Tuning an antibody Fv against bacterial adenosylmethionine decarboxylase

An aspartate on a loop of bacterial adenosylmethionine decarboxylase, with glutamates close on either side, marked the site for this antibody Fv. Nearby helices added nonpolar surface and another glutamate. Every structure and outcome described here was predicted by a model, and none was measured in an experiment.

The target sequence was: MSRLHLLYDVWMEDRELLKWVAPWPALLRHAAQQSGATVLAEQFHQFEPHGVTGVLLLSESHISVHTWPEEGLAVLDLFTCGSADMARVVGWLREQLCPYQESLTTVERGRTT

The starting Fv was: VH: QVQLLESGGGLVQPGGSLRLSCAASGFTDEPYVMSWVRQAPGKGLEWVSGIRVVTGYAYYADSVKGRFTISRDNSKNTLYLQMNSLRAEDTAVYYCARTSREIRVPRLFAYWGQGTLVTVSS VL: QSVLTQPPSASGTPGQRVTISCSGSSSFIRSNWISWYQQLPGTAPKLLIYKDNERPSGVPDRFSGSKSGTSASLAISGLQSEDEADYYCSALDNDKSTVVFGGGTKLTVL

Backbone model:
Amino acid sequence: MSRLHLLYDVWMEDRELLKWVAPWPALLRHAAQQSGATVLAEQFHQFEPHGVTGVLLLSESHISVHTWPEEGLAVLDLFTCGSADMARVVGWLREQLCPYQESLTTVERGRTT
Amino acid sequence: QVQLLESGGGLVQPGGSLRLSCAASGFTDEPYVMSWVRQAPGKGLEWVSGIRVVTGYAYYADSVKGRFTISRDNSKNTLYLQMNSLRAEDTAVYYCARTSREIRVPRLFAYWGQGTLVTVSS
Amino acid sequence: QSVLTQPPSASGTPGQRVTISCSGSSSFIRSNWISWYQQLPGTAPKLLIYKDNERPSGVPDRFSGSKSGTSASLAISGLQSEDEADYYCSALDNDKSTVVFGGGTKLTVL
């Protein structure tokens, strides 16, 4: 069983999306749908004056987000038992977020050296 | 052929209401954002409002906030602008505009309609 | 009070190079992508330049954008009579969460 953690960092010109919690639950639910996963729960927090942290719990995984509006930065982590489904999620997020710079790192978890 | 077609413009008295529509056709991609941009006669361009297609998150210029509401219907091919409490300074041609997935800039006006005229006059 | 300031007019003769400026504070110009729109008489605007210097498909390479210091510039080389139009610069104002346009520049081809 492969346990993959995708670390996806994006830098965005449009910072409004990074300031407020309101768009993020719907955005991440749509992203999760690209993998076919079932959403179990969600928890999001609005920082003052701006910034978002949150998590979407899925039947076999999770997606989390944290934003730094002052840097135009969102960092996401996507944990799953299969990399193919999360490639669709990352691709969809890339299209929606329109980053001018991005970084994707994939880390296998729970393996011995 | 791609097309954005605005409708619903006309003459209205101050304090009145009007609803603009923009029908999109021929596009093979979904936009990130759809927007309204206006131009008063003989004047420059002024951004009015935008909406993110997937989330429905709406943006408004300060001059229209609280008076105008942007929306789209569930078919996702028609954009609306509900304009209430209209003022003489709202007189303008109203353009519908949208992003392009090729260009990947979410608040850019890659495609434009031909506009619909709104005249607010006593 | 305009975030972006453009000269109200510019002119040139066919074959010349013309430059239209778009000025703002150095922090605003440095921090935000500048786009340019062309509006031919009696028509809707058309995207000409995005991300400071990129051209969408179908825009000839005689149109170019650049940016330095407190200003962005649209350059038109090999000026043609059909280039007679109004030109607008634009940017996202992240502080106000609005899109702003310059006042526009009317280009006359003599």

Antibody residues carry H: for the heavy chain or L: for the light chain, and target residues have no prefix. Numbering is sequential along each chain.

The first trial changed H:arginine 52 to glutamine in CDR-H2. The arginine had formed a salt bridge with Asp14, the loop aspartate, while touching Leu17 and hydrogen bonding to the Gln96 backbone. Computed binding went up, and this became the running best. Glutamine kept only the Leu17 contact, and H:Thr55 gained one with Ala26. The contacts did not explain the gain, though with H:Arg107 already paired to Asp14, another buried charge may have cost more than it returned.

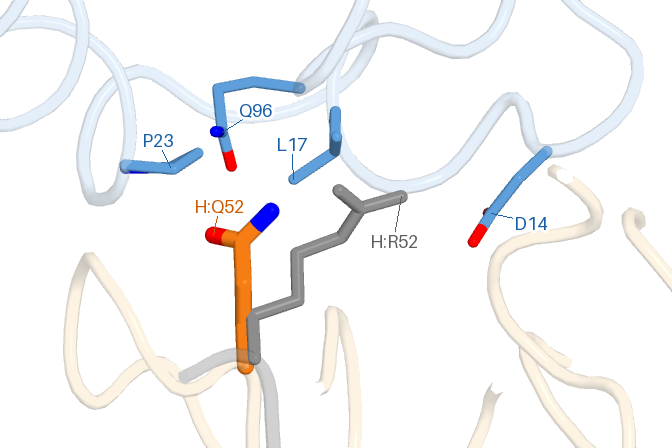
H:arginine 52 to glutamine near Asp14, Leu17 and Gln96, with the old side chain gray, the new one orange and target residues blue. Throughout, dashed lines are the polar contacts of just the one model drawn; the text goes by what most predictions agree on, which may be fewer bonds.

The second trial took H:proline 106 to valine in CDR-H3, where the proline had rested against Asp14 and Cys98. The mutation was predicted to be harmless but no help, so it was not kept. Valine touched the same residues, apparently one compact nonpolar side chain standing in for another.

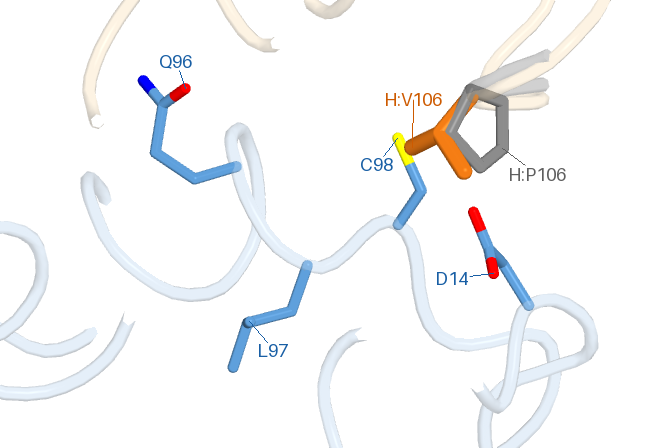
H:proline 106 to valine beside Asp14, Leu97 and Cys98.

In CDR-L3, the third trial changed L:leucine 92 to tyrosine. The leucine had lain against Asp14. Predicted affinity was lower, and the leucine stayed. Tyrosine added a hydrogen bond to Asp14, but H:Tyr59 lost contact with Glu16 and the L:Trp33 backbone lost its hydrogen bond to Glu13. Fitting the larger ring probably shifted the neighbours.

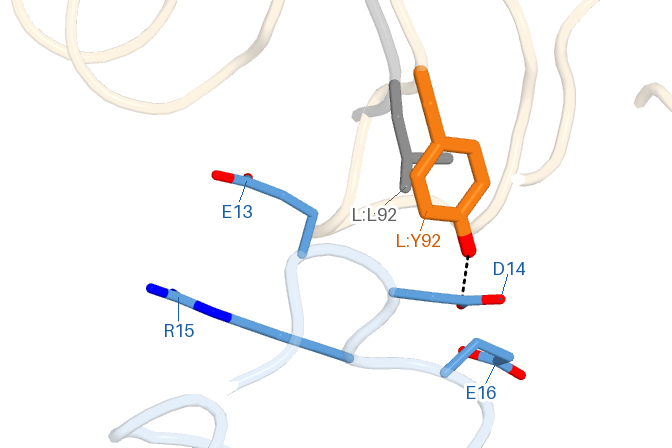
L:leucine 92 to tyrosine against the target stretch from Glu13 to Glu16.

The fourth trial combined H:valine 54 to isoleucine with H:tyrosine 57 to serine, both in CDR-H2. The valine had touched His30 and Trp92, while the tyrosine had hydrogen bonded to Glu16 and covered Glu16, Ala22 and Pro23. This pair ranked far lower and was dropped. No reliable binding arrangement emerged, and this trial alone could not divide the blame.

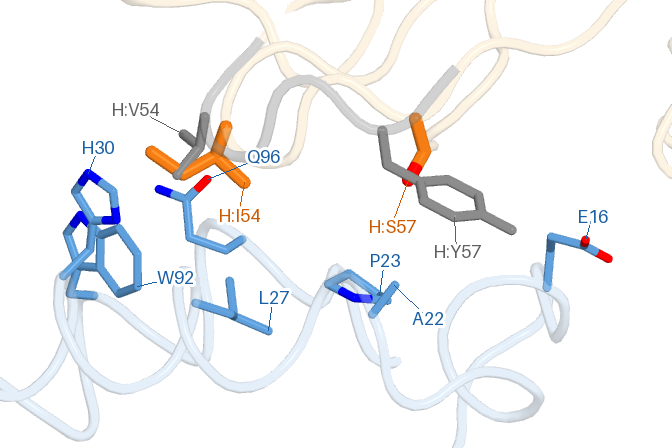
H:valine 54 to isoleucine and H:tyrosine 57 to serine, with Glu16, Pro23, His30 and Trp92.

For the fifth trial, H:tyrosine 57 to alanine came with L:leucine 92 to methionine, altering the ring over Glu16 and Pro23 and the leucine beside Asp14. Computed binding fell sharply, and neither was retained. The model could not place the Fv with any certainty. Losing the ring was a plausible cause, but the methionine's share was unknown.

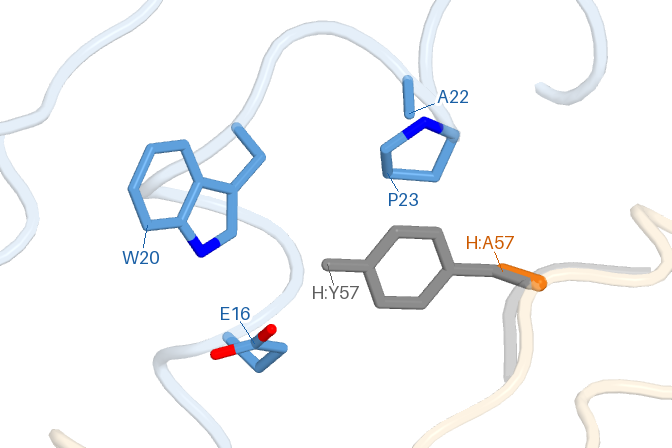
H:tyrosine 57 to alanine near Glu16, Ala22 and Pro23, with the variant laid onto the earlier design's pose.

The sixth trial changed L:asparagine 94 to tryptophan in CDR-L3. The asparagine had hydrogen bonded to the backbone of Glu13 and Arg15, leaned on Arg15, and bonded through its own backbone to Lys19. The swap was predicted to be very harmful and was discarded. With no dependable complex to inspect, the likely reading was that a bulky indole could not mimic a small amide fitted to the loop's backbone.

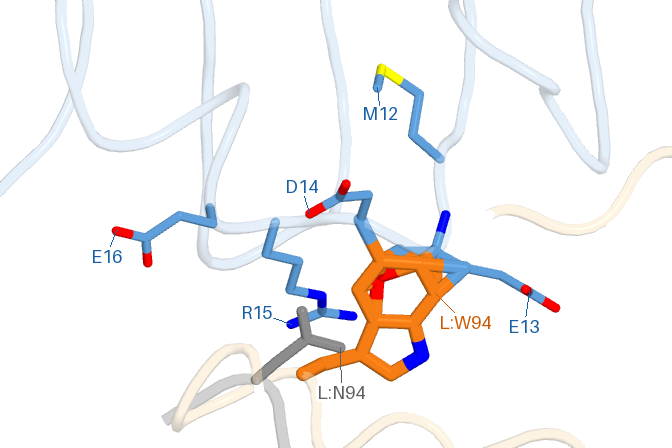
L:asparagine 94 to tryptophan alongside Glu13, Asp14 and Arg15.

The seventh trial returned to the light-chain contact with Asp14, changing L:leucine 92 to aspartate. Predicted affinity was much lower, so the running best stood. The docking became uncertain, probably because a carboxylate facing Asp14, with Glu13 nearby, would be repelled.

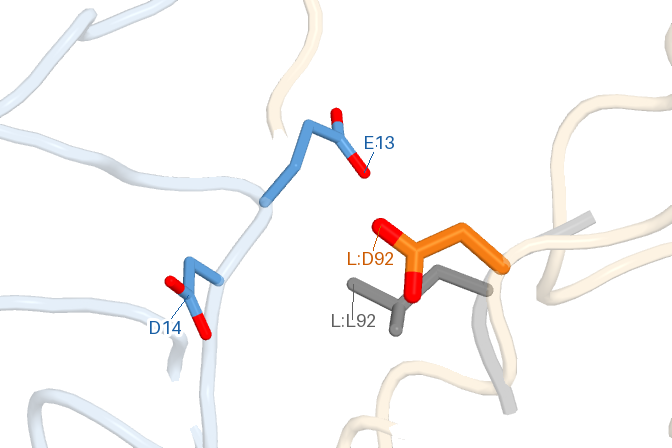
L:leucine 92 to aspartate next to Glu13 and Asp14.

In the eighth trial the mutation was H:arginine 107 to asparagine, at a CDR-H3 residue that had lain against Asp14 and formed a salt bridge with it. Computed binding dropped steeply, and the arginine remained. The model found no convincing fit. Short, neutral asparagine presumably left Asp14 without a positive partner, since H:Arg52 was already gone.

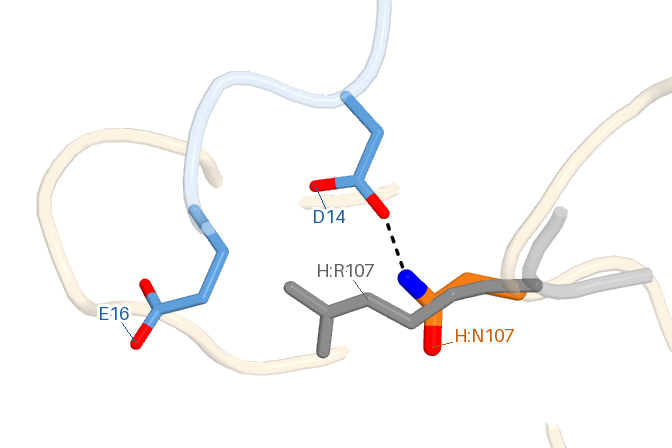
H:arginine 107 to asparagine near Asp14 and Glu16.

The ninth trial made H:tyrosine 57 to serine by itself, at the ring that had bonded to Glu16 and covered Ala22 and Pro23. It ranked far below the running best and was set aside. Serine only grazed Pro23. Although H:Arg101 gained packing against Glu95, H:Thr55 lost Ala26 and H:Arg104 lost its salt bridge to Glu95. A hydroxyl without the ring seemingly lacked both reach and surface, and this loss alone could have accounted for the fourth trial.

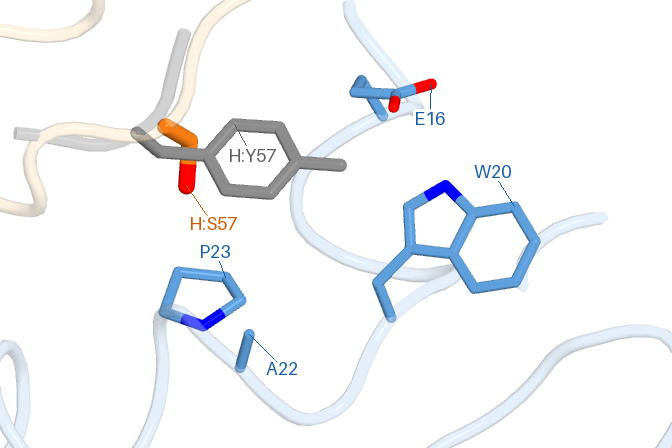
H:tyrosine 57 to serine, with Glu16, Ala22 and Pro23.

The tenth trial paired H:arginine 107 to asparagine with L:aspartate 95 to asparagine. The arginine had been the salt-bridge partner of Asp14, whereas the CDR-L3 aspartate had only brushed Lys19. Together they were predicted to be very harmful, and both were left behind. No trustworthy complex resulted. The heavy-chain mutation had done as much alone, so the light-chain one offered no visible rescue.

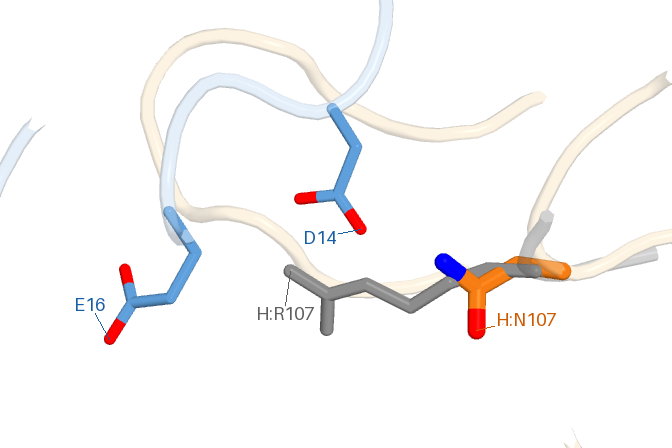
H:arginine 107 to asparagine, shown with Asp14 and Glu16.

The eleventh trial changed L:serine 97 to asparagine in CDR-L3, where serine had touched Glu16 and hydrogen bonded to it. Predicted affinity was essentially unchanged, and serine was kept. Asparagine preserved both interactions, while L:Leu92 gained Glu13 and H:Arg104 lost its Glu95 salt bridge. Either small hydrogen-bond donor seemed to serve.

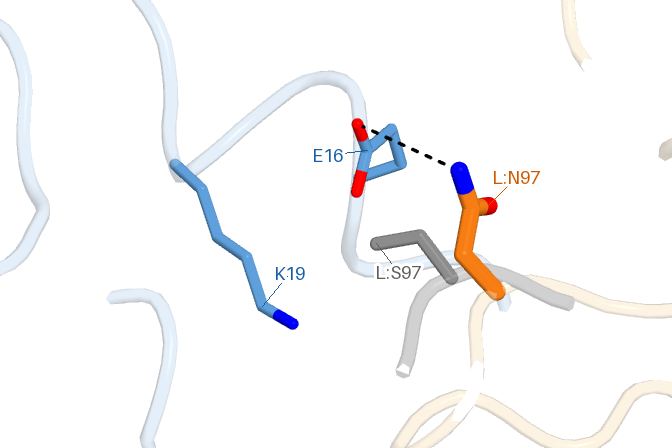
L:serine 97 to asparagine near Glu16 and Lys19.

The twelfth trial joined H:tyrosine 32 to arginine, in CDR-H1, with H:threonine 55 to valine, in CDR-H2. The tyrosine had hydrogen bonded to the side chain and backbone of Glu95 and touched Glu95, Gln96 and Cys98. The threonine had sat on Pro23, Ala26 and Leu27. Computed binding rose, and both mutations entered the running best.

Arginine kept the Glu95 backbone bond and the contacts with Gln96 and Cys98, and valine touched Ala26 and Leu27. Elsewhere, H:Gln52 gained a bond to the Gln96 backbone and H:Arg101 packed against Glu95, while H:Arg104 lost its bond to the Arg94 backbone. Positive charge near Glu95 and a methyl replacing a hydroxyl on a nonpolar patch both made chemical sense, but neither was tested alone.

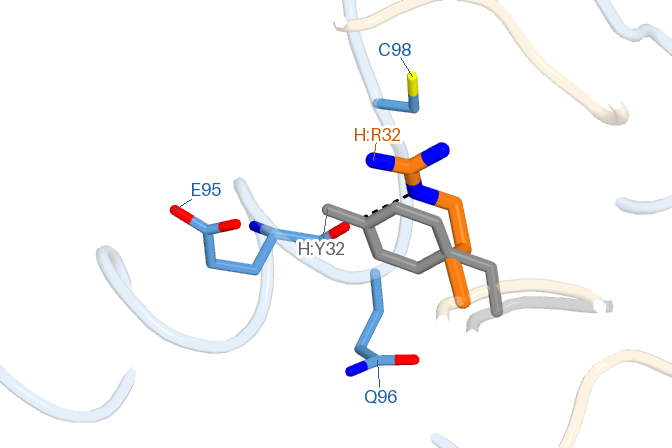
H:tyrosine 32 to arginine beside Glu95, Gln96 and Cys98.

The thirteenth trial made H:proline 106 to leucine together with H:arginine 107 to phenylalanine. In the running best, the proline had touched Asp14 and the arginine had formed a salt bridge with it. Predicted affinity was far lower, and the pair was not adopted. Leucine contacted Asp14 and Cys98, but phenylalanine hardly reached Asp14. A new H:Tyr59 hydrogen bond to Asp14 and an H:Arg32 salt bridge to Glu95 came with losses at Gln96 and Ala22. Given the eighth trial, the missing charge at H:107 was the main suspect.

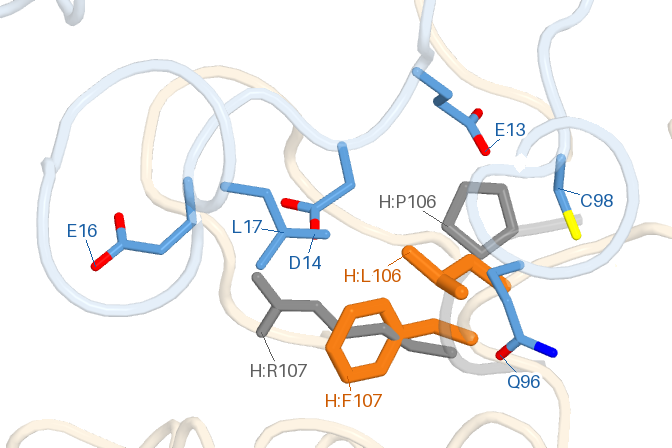
H:proline 106 to leucine and H:arginine 107 to phenylalanine, with Asp14, Glu16 and Cys98.

The fourteenth trial tested H:proline 106 to leucine alone, again replacing the proline that had touched Asp14. This was predicted to be helpful and became the running best, which pointed to the phenylalanine as the previous trial's problem. Leucine contacted Asp14, Leu97 and Cys98, probably filling space that proline and valine were too short to reach. H:Arg32 formed a salt bridge with Glu95, and H:Arg104 regained its bond to the Arg94 backbone and shed a close approach to that residue's positive charge. The H:Gln52 bond to Gln96 and the H:Arg101 packing on Glu95 were lost.

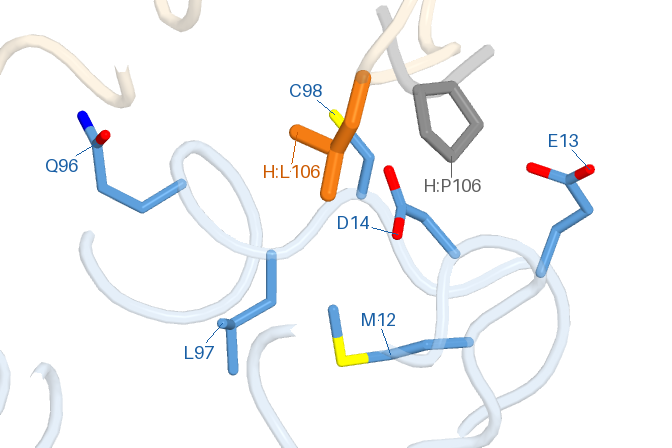
H:proline 106 to leucine among Asp14, Leu97 and Cys98.

The fifteenth trial changed H:valine 55 to isoleucine, at a residue that by then touched Pro23, Ala26 and Leu27. The variant ranked about level, so valine stayed. Isoleucine met the same residues and H:Leu106 lost Leu97, suggesting that the extra carbon found nothing useful to cover.

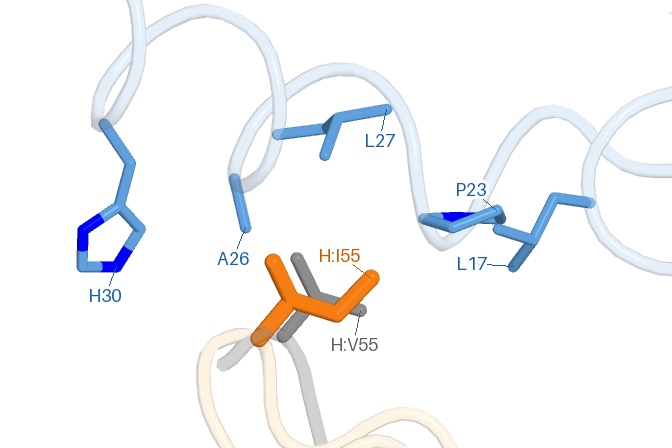
H:valine 55 to isoleucine over Pro23, Ala26 and Leu27.

The overall best came from the fourteenth trial and carried H:Arg32, H:Gln52, H:Val55 and H:Leu106. It ranked far higher than the starting Fv, with a confidently predicted interface.

Its sequence was: VH: QVQLLESGGGLVQPGGSLRLSCAASGFTDEPRVMSWVRQAPGKGLEWVSGIQVVVGYAYYADSVKGRFTISRDNSKNTLYLQMNSLRAEDTAVYYCARTSREIRVLRLFAYWGQGTLVTVSS VL: QSVLTQPPSASGTPGQRVTISCSGSSSFIRSNWISWYQQLPGTAPKLLIYKDNERPSGVPDRFSGSKSGTSASLAISGLQSEDEADYYCSALDNDKSTVVFGGGTKLTVL

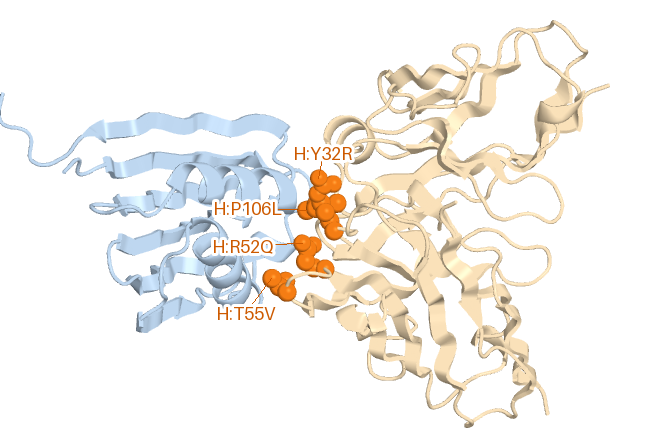
The whole final complex, with the target pale blue, the binder pale orange and side chains that differ from the start as orange spheres.

For this target, the predictions favored meeting the acidic loop with arginine at H:107 for Asp14, tyrosine at H:57 for Glu16 and Pro23, and asparagine at L:94 for the loop backbone. Around these, they favored leucine at H:106 reaching Leu97 and Cys98, leucine at L:92, serine or asparagine at L:97, and glutamine over arginine at H:52. Arginine at H:32, joining H:Arg101 and H:Arg104 around Glu95, was favored as a pair with valine at H:55 on the nonpolar patch, where isoleucine did about as well. The changes to avoid, by these predictions, were removing the charge at H:107, shrinking H:57, putting an acid next to Asp14, and introducing large aromatic rings at L:92 or L:94.